The target is a vacuolar protein sorting protein from Entamoeba histolytica.

Target sequence: MNDTPHQFIPIIKIISQSQKYQDDDIVKLCENYGKVGRIKALPQQENHYYISFETVEYAHAAFYGLKENKDLIVCRP

Starting antibody Fv, with heavy (HC) and light (LC) chains each numbered sequentially: VH: EVQLVESGGGLVQPGGSLRLSCAASGFTLSKYSMHWVRQAPGKGLEWVAYISTRLGSTSYADSVKGRFTISADTSKNTAYLQMNSLRAEDTAVYYCARDHGWTDYGATDNDDYWGQGTLVTVSS VL: DIQMTQSPSSLSASVGDRVTITCRASQSTIFDLAWYQQKPGKAPKLLIYSDTTLQSGVPSRFSGSRSGTDFTLTISSLQPEDFATYYCQQEFYPGIVTFGQGTKVEIK

A model of the two together, with the target as the first chain:
Amino acid sequence: MNDTPHQFIPIIKIISQSQKYQDDDIVKLCENYGKVGRIKALPQQENHYYISFETVEYAHAAFYGLKENKDLIVCRP
Amino acid sequence: EVQLVESGGGLVQPGGSLRLSCAASGFTLSKYSMHWVRQAPGKGLEWVAYISTRLGSTSYADSVKGRFTISADTSKNTAYLQMNSLRAEDTAVYYCARDHGWTDYGATDNDDYWGQGTLVTVSS
Amino acid sequence: DIQMTQSPSSLSASVGDRVTITCRASQSTIFDLAWYQQKPGKAPKLLIYSDTTLQSGVPSRFSGSRSGTDFTLTISSLQPEDFATYYCQQEFYPGIVTFGQGTKVEIK
């Protein structure tokens, strides 16, 4: 574990660059890394999401894991 | 029609206990997050407690931490606020409300709903 | 942790006036700021969520804006039914909620 829990909050930002991903697809990709709690779609920015996880450790895993997906931009909030 | 109905308010002495109920109808409580919010007579709104029924996680305002417990019984579609060690400053109308700012995964909508409130009076 | 400082605490206005209410957050990382209207003896009613998004069924004379940690509710032309108390509310993480202290809008 490169980062301690206090360096991340349990939330990541995702920008989908692929037309094949619907909102539910984004959440399912996140669920591969841990239990997703809540989502917030940014109403002024289509395909932009905040995803909350049950734990900081899950968010950390999703942040680094999903960065490998070329169709996604994954950021800290 | 979605409704939230609070009950369990009343007069109680300092140091006493009450349990408030928030009965939900028109939606499945297990798919949504819930809050308790209170308002002292003539005062503003104060957030009290939160529960995610999906995650089972809870959070509390500092003013009630250690004294109040939020819970949910999904089989009865009802949320609860157990209030212990009550103080005069806990006197308020207590509202339950469905969370709106974030969408719970699996929920069908994110609309705002509040109950009518139940009055708790803590007095000698 | 996050404090919401709402101003003014009260104001007097006439029908047709432009009314502006502000909230200032103590931190810059708020993800969701909402505005509520409350009339005496009633539960609060959501007007604006996610800083600027108008809730369904809310008249277009209501609008929200954000500049950094400063958030504004504007009523472009005050109507008789708009005399009420207004609250801002933030939710930083799911389940961490703070209200502003409220602004009472009274008839002049």

All structures and outcomes described here are computed predictions, not experimental measurements.

The first step combines HC D99Y, T103R and Y105I. HC D99 forms a salt bridge with target R38, HC T103 and Y105 make backbone hydrogen bonds to target I39 and G37 respectively, and the tyrosine also touches target V27. Together, the mutations tend to improve predicted binding, and the variant becomes the current lead. HC Y99 leaves the interface, but HC R103 pairs with target D24 and HC I105 fits against target V27 and V36 through I39. Complementary charge and closer packing may both contribute.

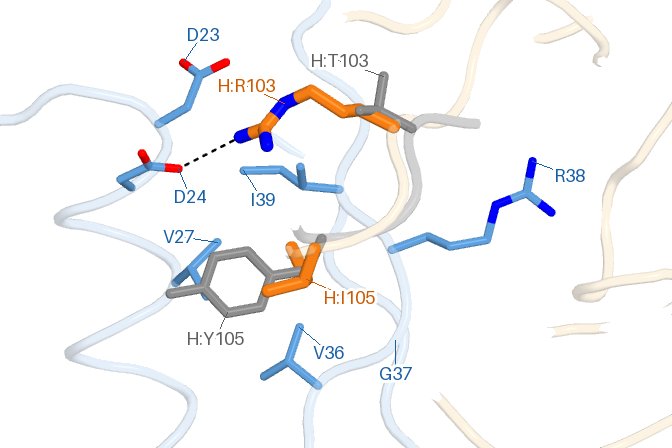
HC Y105I and T103R beside target D23, D24, V27 and V36 through I39, with old side chains gray, new ones orange and target residues blue. These views use one predicted model apiece and draw its polar contacts as dashes; only those that persist from model to model count as bonds in the text.

HC D104L replaces an aspartate that forms a salt bridge with target R38. For binding, the mutation is predicted to be very harmful, and it is discarded. The variant cannot be placed reliably on the target; leucine may be poorly suited to the charged surroundings.

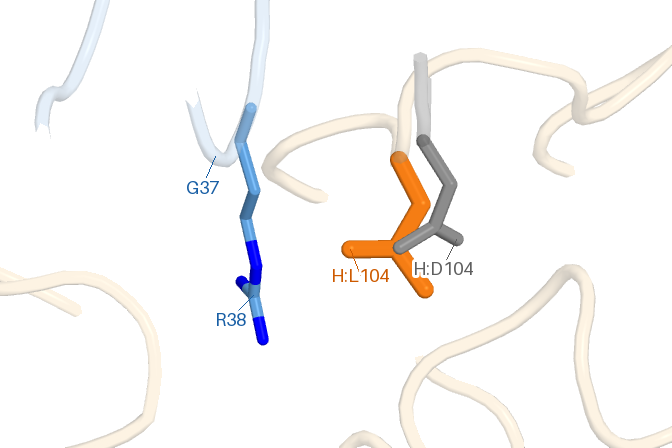
HC D104L beside target G37 and R38.

HC I105T alters the isoleucine lying against target V27 and V36 through I39. Relative to the current lead, which is retained, predicted binding is essentially unchanged. Threonine packs less widely but adds a hydrogen bond to the target G37 backbone, perhaps in compensation.

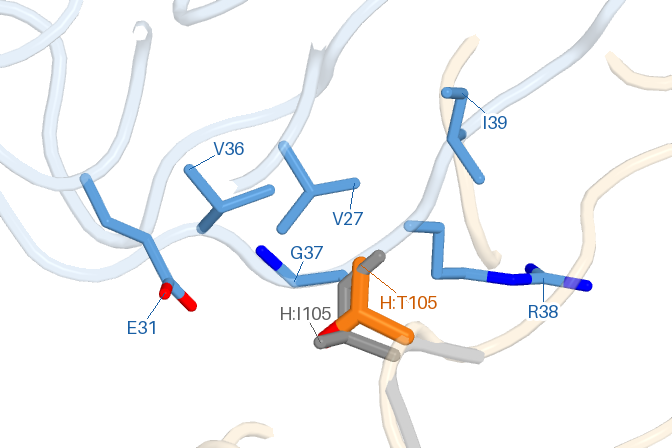
HC I105T with target V27, E31 and V36 through I39.

LC Y93G removes a ring resting on target P10. In the modelled complex, the variant binds about as favorably as the current lead and is not adopted. Both that contact and the salt bridge from HC D104 to target R38 disappear, suggesting that neither is essential.

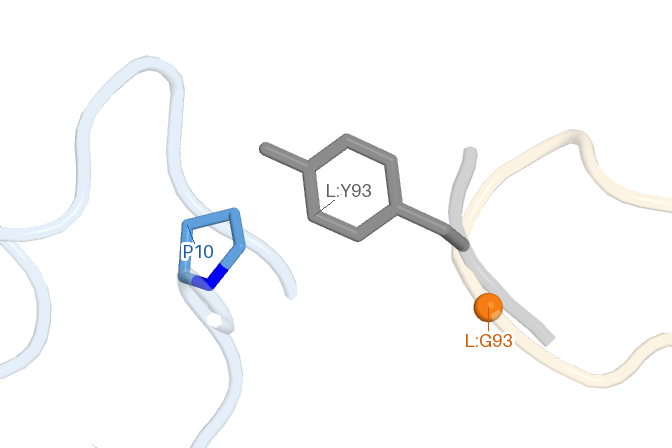
LC Y93G beside target P10.

HC W102D replaces a tryptophan spanning target I11, R38, I39, K40, Y50 and S52. The change decreases predicted affinity and is dropped. No dependable arrangement of the complex emerges, but a small carboxylate is unlikely to cover the surface that the broad indole buries.

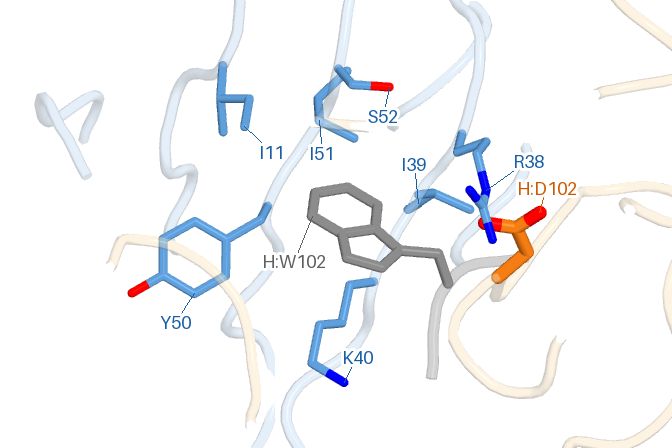
HC W102D, superposed on the earlier pose, with target I11, R38 through K40 and Y50 through S52.

Consider next HC S33N with LC E91Y and P94E. HC S33 grazes target R38, LC E91 forms a salt bridge with it, and LC P94 contacts target I11 and S52. The combination tends to worsen predicted binding and is set aside. HC N33 hydrogen-bonds to target R38, but LC Y91 disengages, LC E94 hardly reaches the arginine, and HC R103 loses target D24. The lost charge pairs are a plausible cause, although no mutation is isolated.

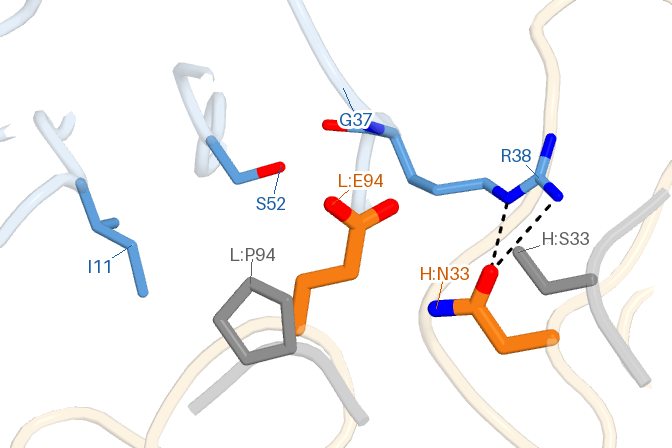
LC P94E and HC S33N with target I11, G37, R38 and S52.

HC I105F puts a ring where isoleucine meets target V27 and V36 through I39. The predicted effect on binding is harmful, so isoleucine stays. Phenylalanine touches only target V27 and loses the backbone bond to target G37, probably because its bulk holds the loop away from the strand.

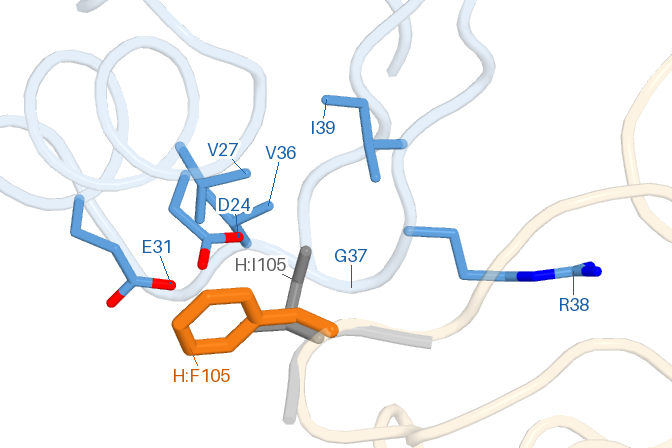
HC I105F with target D24, V27, E31 and V36 through I39.

HC Y50F removes the hydroxyl from a tyrosine at the edge of target R38. Predicted binding improves, and the variant becomes the current lead. The ring's contact remains marginal, while LC I30 gains target I11, LC P94 gains target P10, and HC D104 loses its salt bridge. The benefit may be indirect, since the local contacts do not explain it.

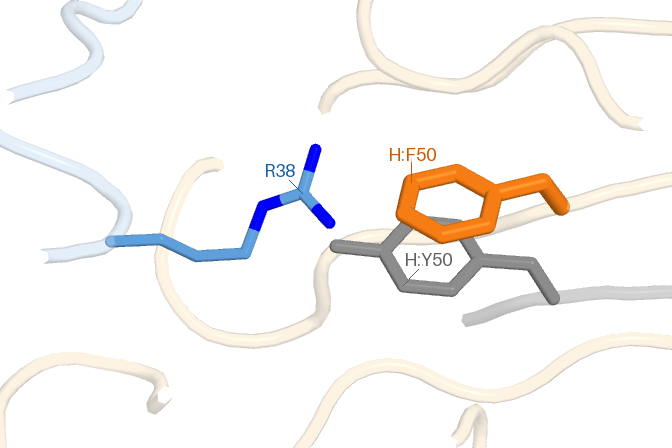
HC Y50F beside target R38.

LC I30V shortens a side chain touching target I11, Y50 and P77. The modelled variant binds about as well as the current lead, which stands. Valine withdraws, but LC F31 picks up target I9, Y50 and P77, apparently substituting for its neighbor.

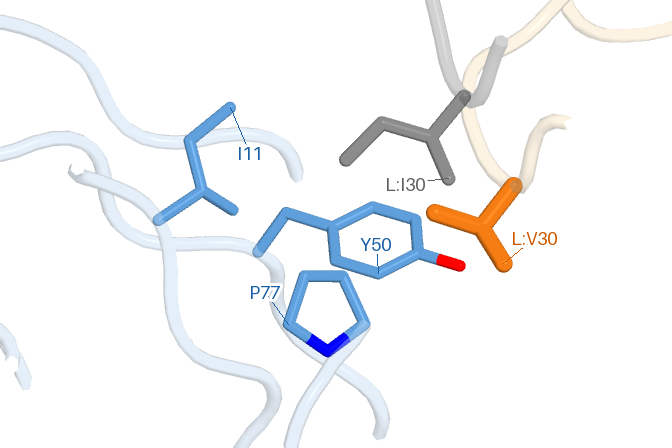
LC I30V with target I11, Y50 and P77.

HC D104W replaces the aspartate that still lies against target R38. The change sharply decreases predicted affinity and is rejected. Tryptophan contacts target G37 and R38, while LC Y93 loses target P10. Taken with the leucine result, this suggests that the site prefers a small acidic residue even without a steady salt bridge.

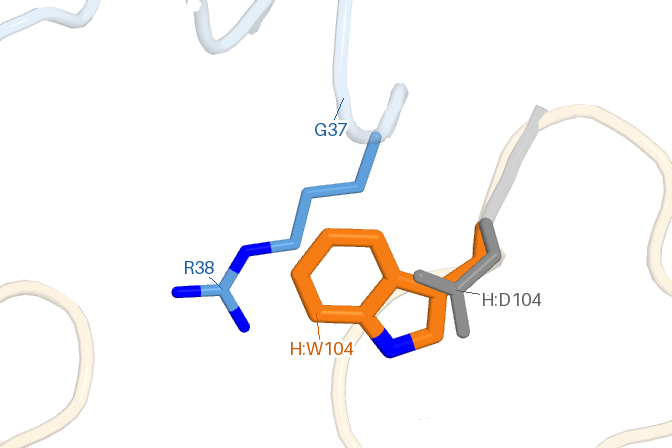
HC D104W beside target G37 and R38.

Consider HC F50L, at a ring that only brushes target R38. It worsens predicted binding greatly, and phenylalanine is kept. Leucine is equally peripheral, yet LC I30 and F31 lose target I11 and LC Y93 loses target P10. The ring may therefore help position the two chains against the target.

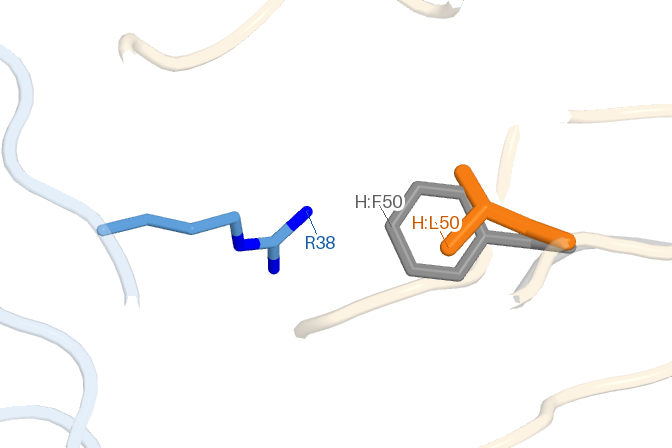
HC F50L beside target R38, with the old binder superposed on the new pose.

The next step joins HC R103V and I105Y with LC I30F. Here HC R103 pairs with target D23 and contacts target I39, HC I105 covers target V27 and V36 through I39, and LC I30 touches target I11, Y50 and P77. For predicted binding, the set is very harmful and is discarded. HC V103 keeps only its backbone bond, and LC F30 misses target I11. HC Y105 hydrogen-bonds to target D24 but leaves the strand. The lost charge pair and poorer packing probably share responsibility.

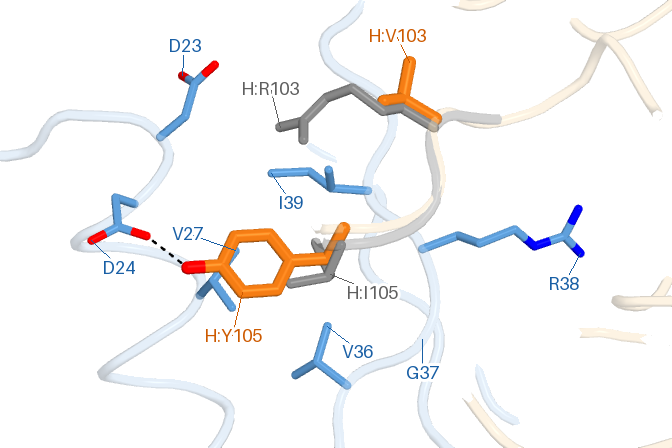
HC I105Y and R103V with target D23, D24, V27 and V36 through I39.

LC F31I exchanges a ring touching target I11 for a branched side chain. Predicted binding improves over the current lead, and the mutation is carried forward. Isoleucine settles against target L42 and Y50, and LC F92 reaches target I9 and P77, while LC I30 gives up its contacts. The light chain appears to find a better fit on this hydrophobic surface.

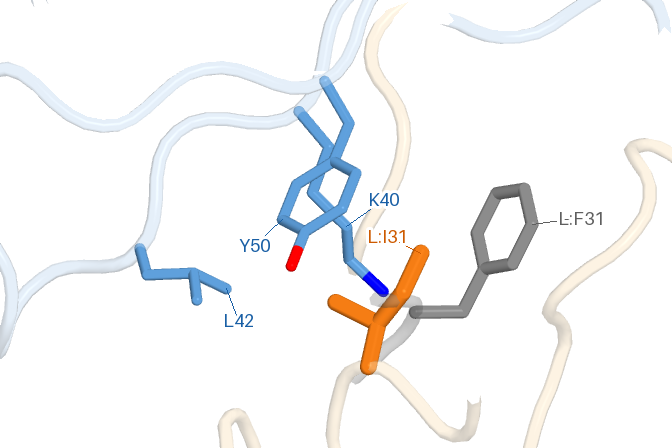
LC F31I with target K40, L42 and Y50, the old binder superposed on the new pose.

LC S50Q lengthens a serine resting against target P43. In the computed complex, the variant binds less favorably than the current lead and is dropped. Glutamine keeps that contact and adds a hydrogen bond to the target A41 backbone, so the contacts leave the decline unexplained.

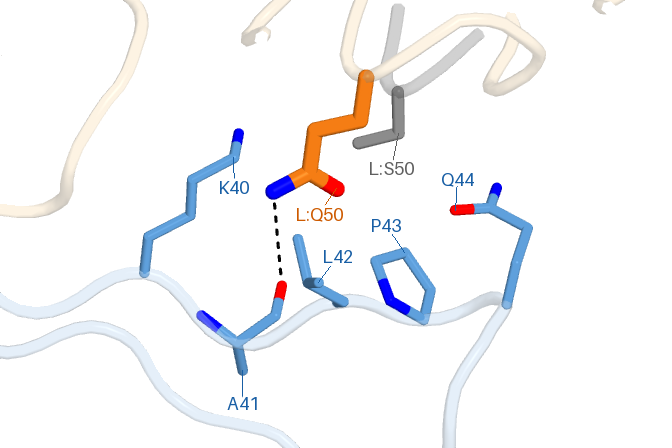
LC S50Q with target K40 through Q44.

HC R103T, HC I105Y and LC I31F restore starting residues. The outgoing arginine pairs with target D24, HC I105 covers target V27 and V36 through I39, and LC I31 touches target L42 and Y50. These changes greatly decrease predicted affinity and are not kept. The backbone bonds survive, but the charge pair goes, HC Y105 packs less widely and LC F31 merely skims target K40. New polar contacts elsewhere, including the restored HC D104 salt bridge, seem insufficient to compensate.

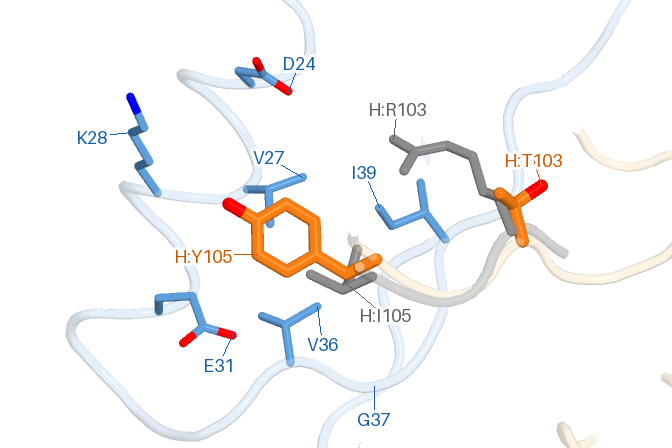
HC I105Y and R103T with target D24, V27, K28, E31, V36, G37 and I39.

Consider HC D104E with LC I31H and the framework mutation LC Y49K. The old residues contact target R38, target L42 and Y50, and, faintly, target P43, respectively. Predicted binding becomes far worse, and the current lead stands. HC E104 and LC H31 retain those partners, but LC K49 has none and LC F92 loses target I9 and P77. A longer acid or a more polar residue on the hydrophobic patch could be costly, though the effects cannot be separated.

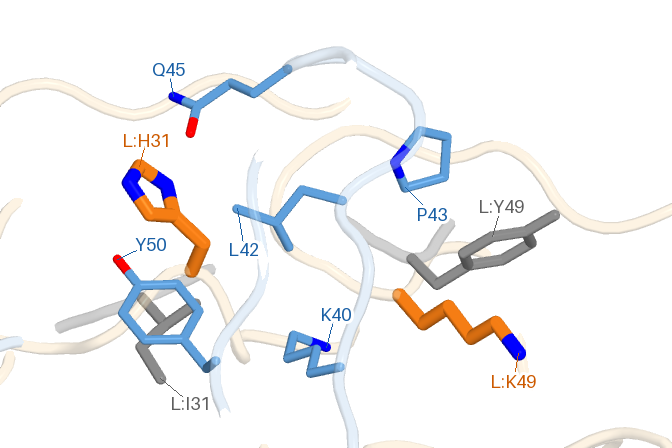
LC I31H and Y49K with target K40, L42, P43, Q45 and Y50.

Another step combines HC S52N with LC Y93G and P94R. HC S52 has no stable partner, LC Y93 touches target I9 and P10, and LC P94 touches target I11 and S52. The combination is beneficial for predicted binding and becomes the current lead. The LC G93 backbone hydrogen-bonds to target R38 and S52, LC R94 and HC S57 hydrogen-bond to target E54, and HC N52 makes only glancing contact. HC R103 gains a salt bridge to target D23 as HC R54 loses one to target E31. Because LC Y93G alone is neutral in an earlier lead, the gain probably depends on the surrounding mutations, perhaps through a reshaped loop.

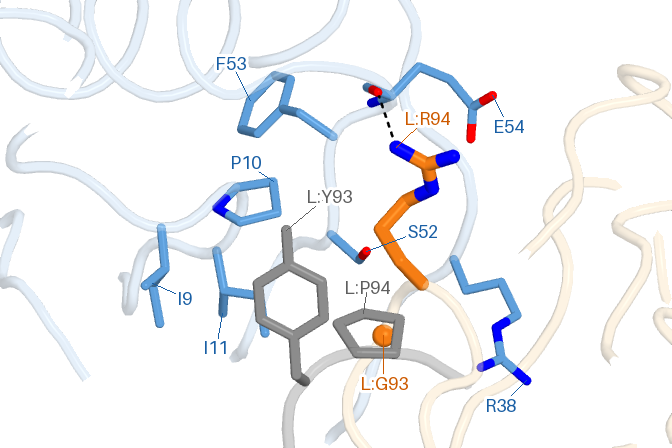
LC P94R and Y93G with target I9 through I11, R38 and S52 through E54.

This design is the best overall and is predicted to bind far better than the start. It carries HC Y50F, S52N, D99Y, T103R and Y105I, with LC F31I, Y93G and P94R.

Final sequence: VH: EVQLVESGGGLVQPGGSLRLSCAASGFTLSKYSMHWVRQAPGKGLEWVAFINTRLGSTSYADSVKGRFTISADTSKNTAYLQMNSLRAEDTAVYYCARYHGWRDIGATDNDDYWGQGTLVTVSS VL: DIQMTQSPSSLSASVGDRVTITCRASQSTIIDLAWYQQKPGKAPKLLIYSDTTLQSGVPSRFSGSRSGTDFTLTISSLQPEDFATYYCQQEFGRGIVTFGQGTKVEIK

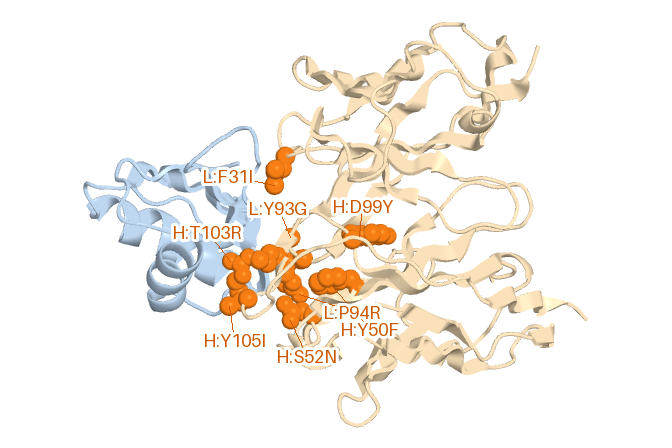
The final complex, with the target pale blue, the binder pale orange and side chains that differ from the start as orange spheres.

The predictions favor a binder whose third heavy-chain loop lies along target G37 through K40. A broad aromatic at HC 102 covers the sheet, aspartate at HC 104 adjoins target R38, and a compact branched residue at HC 105 fits beside target V27. Phenylalanine is preferred at HC 50, and isoleucine at LC 31 near target Y50. Combined mutations also support, less directly, arginine at HC 103 facing target D23 and D24, glutamate at LC 91 facing target R38, and glycine and arginine at LC 93 and 94 near target S52 and E54. The predictions disfavor aspartate at HC 102, hydrophobic replacements at HC 104, rings at HC 105, leucine at HC 50 and glutamine at LC 50.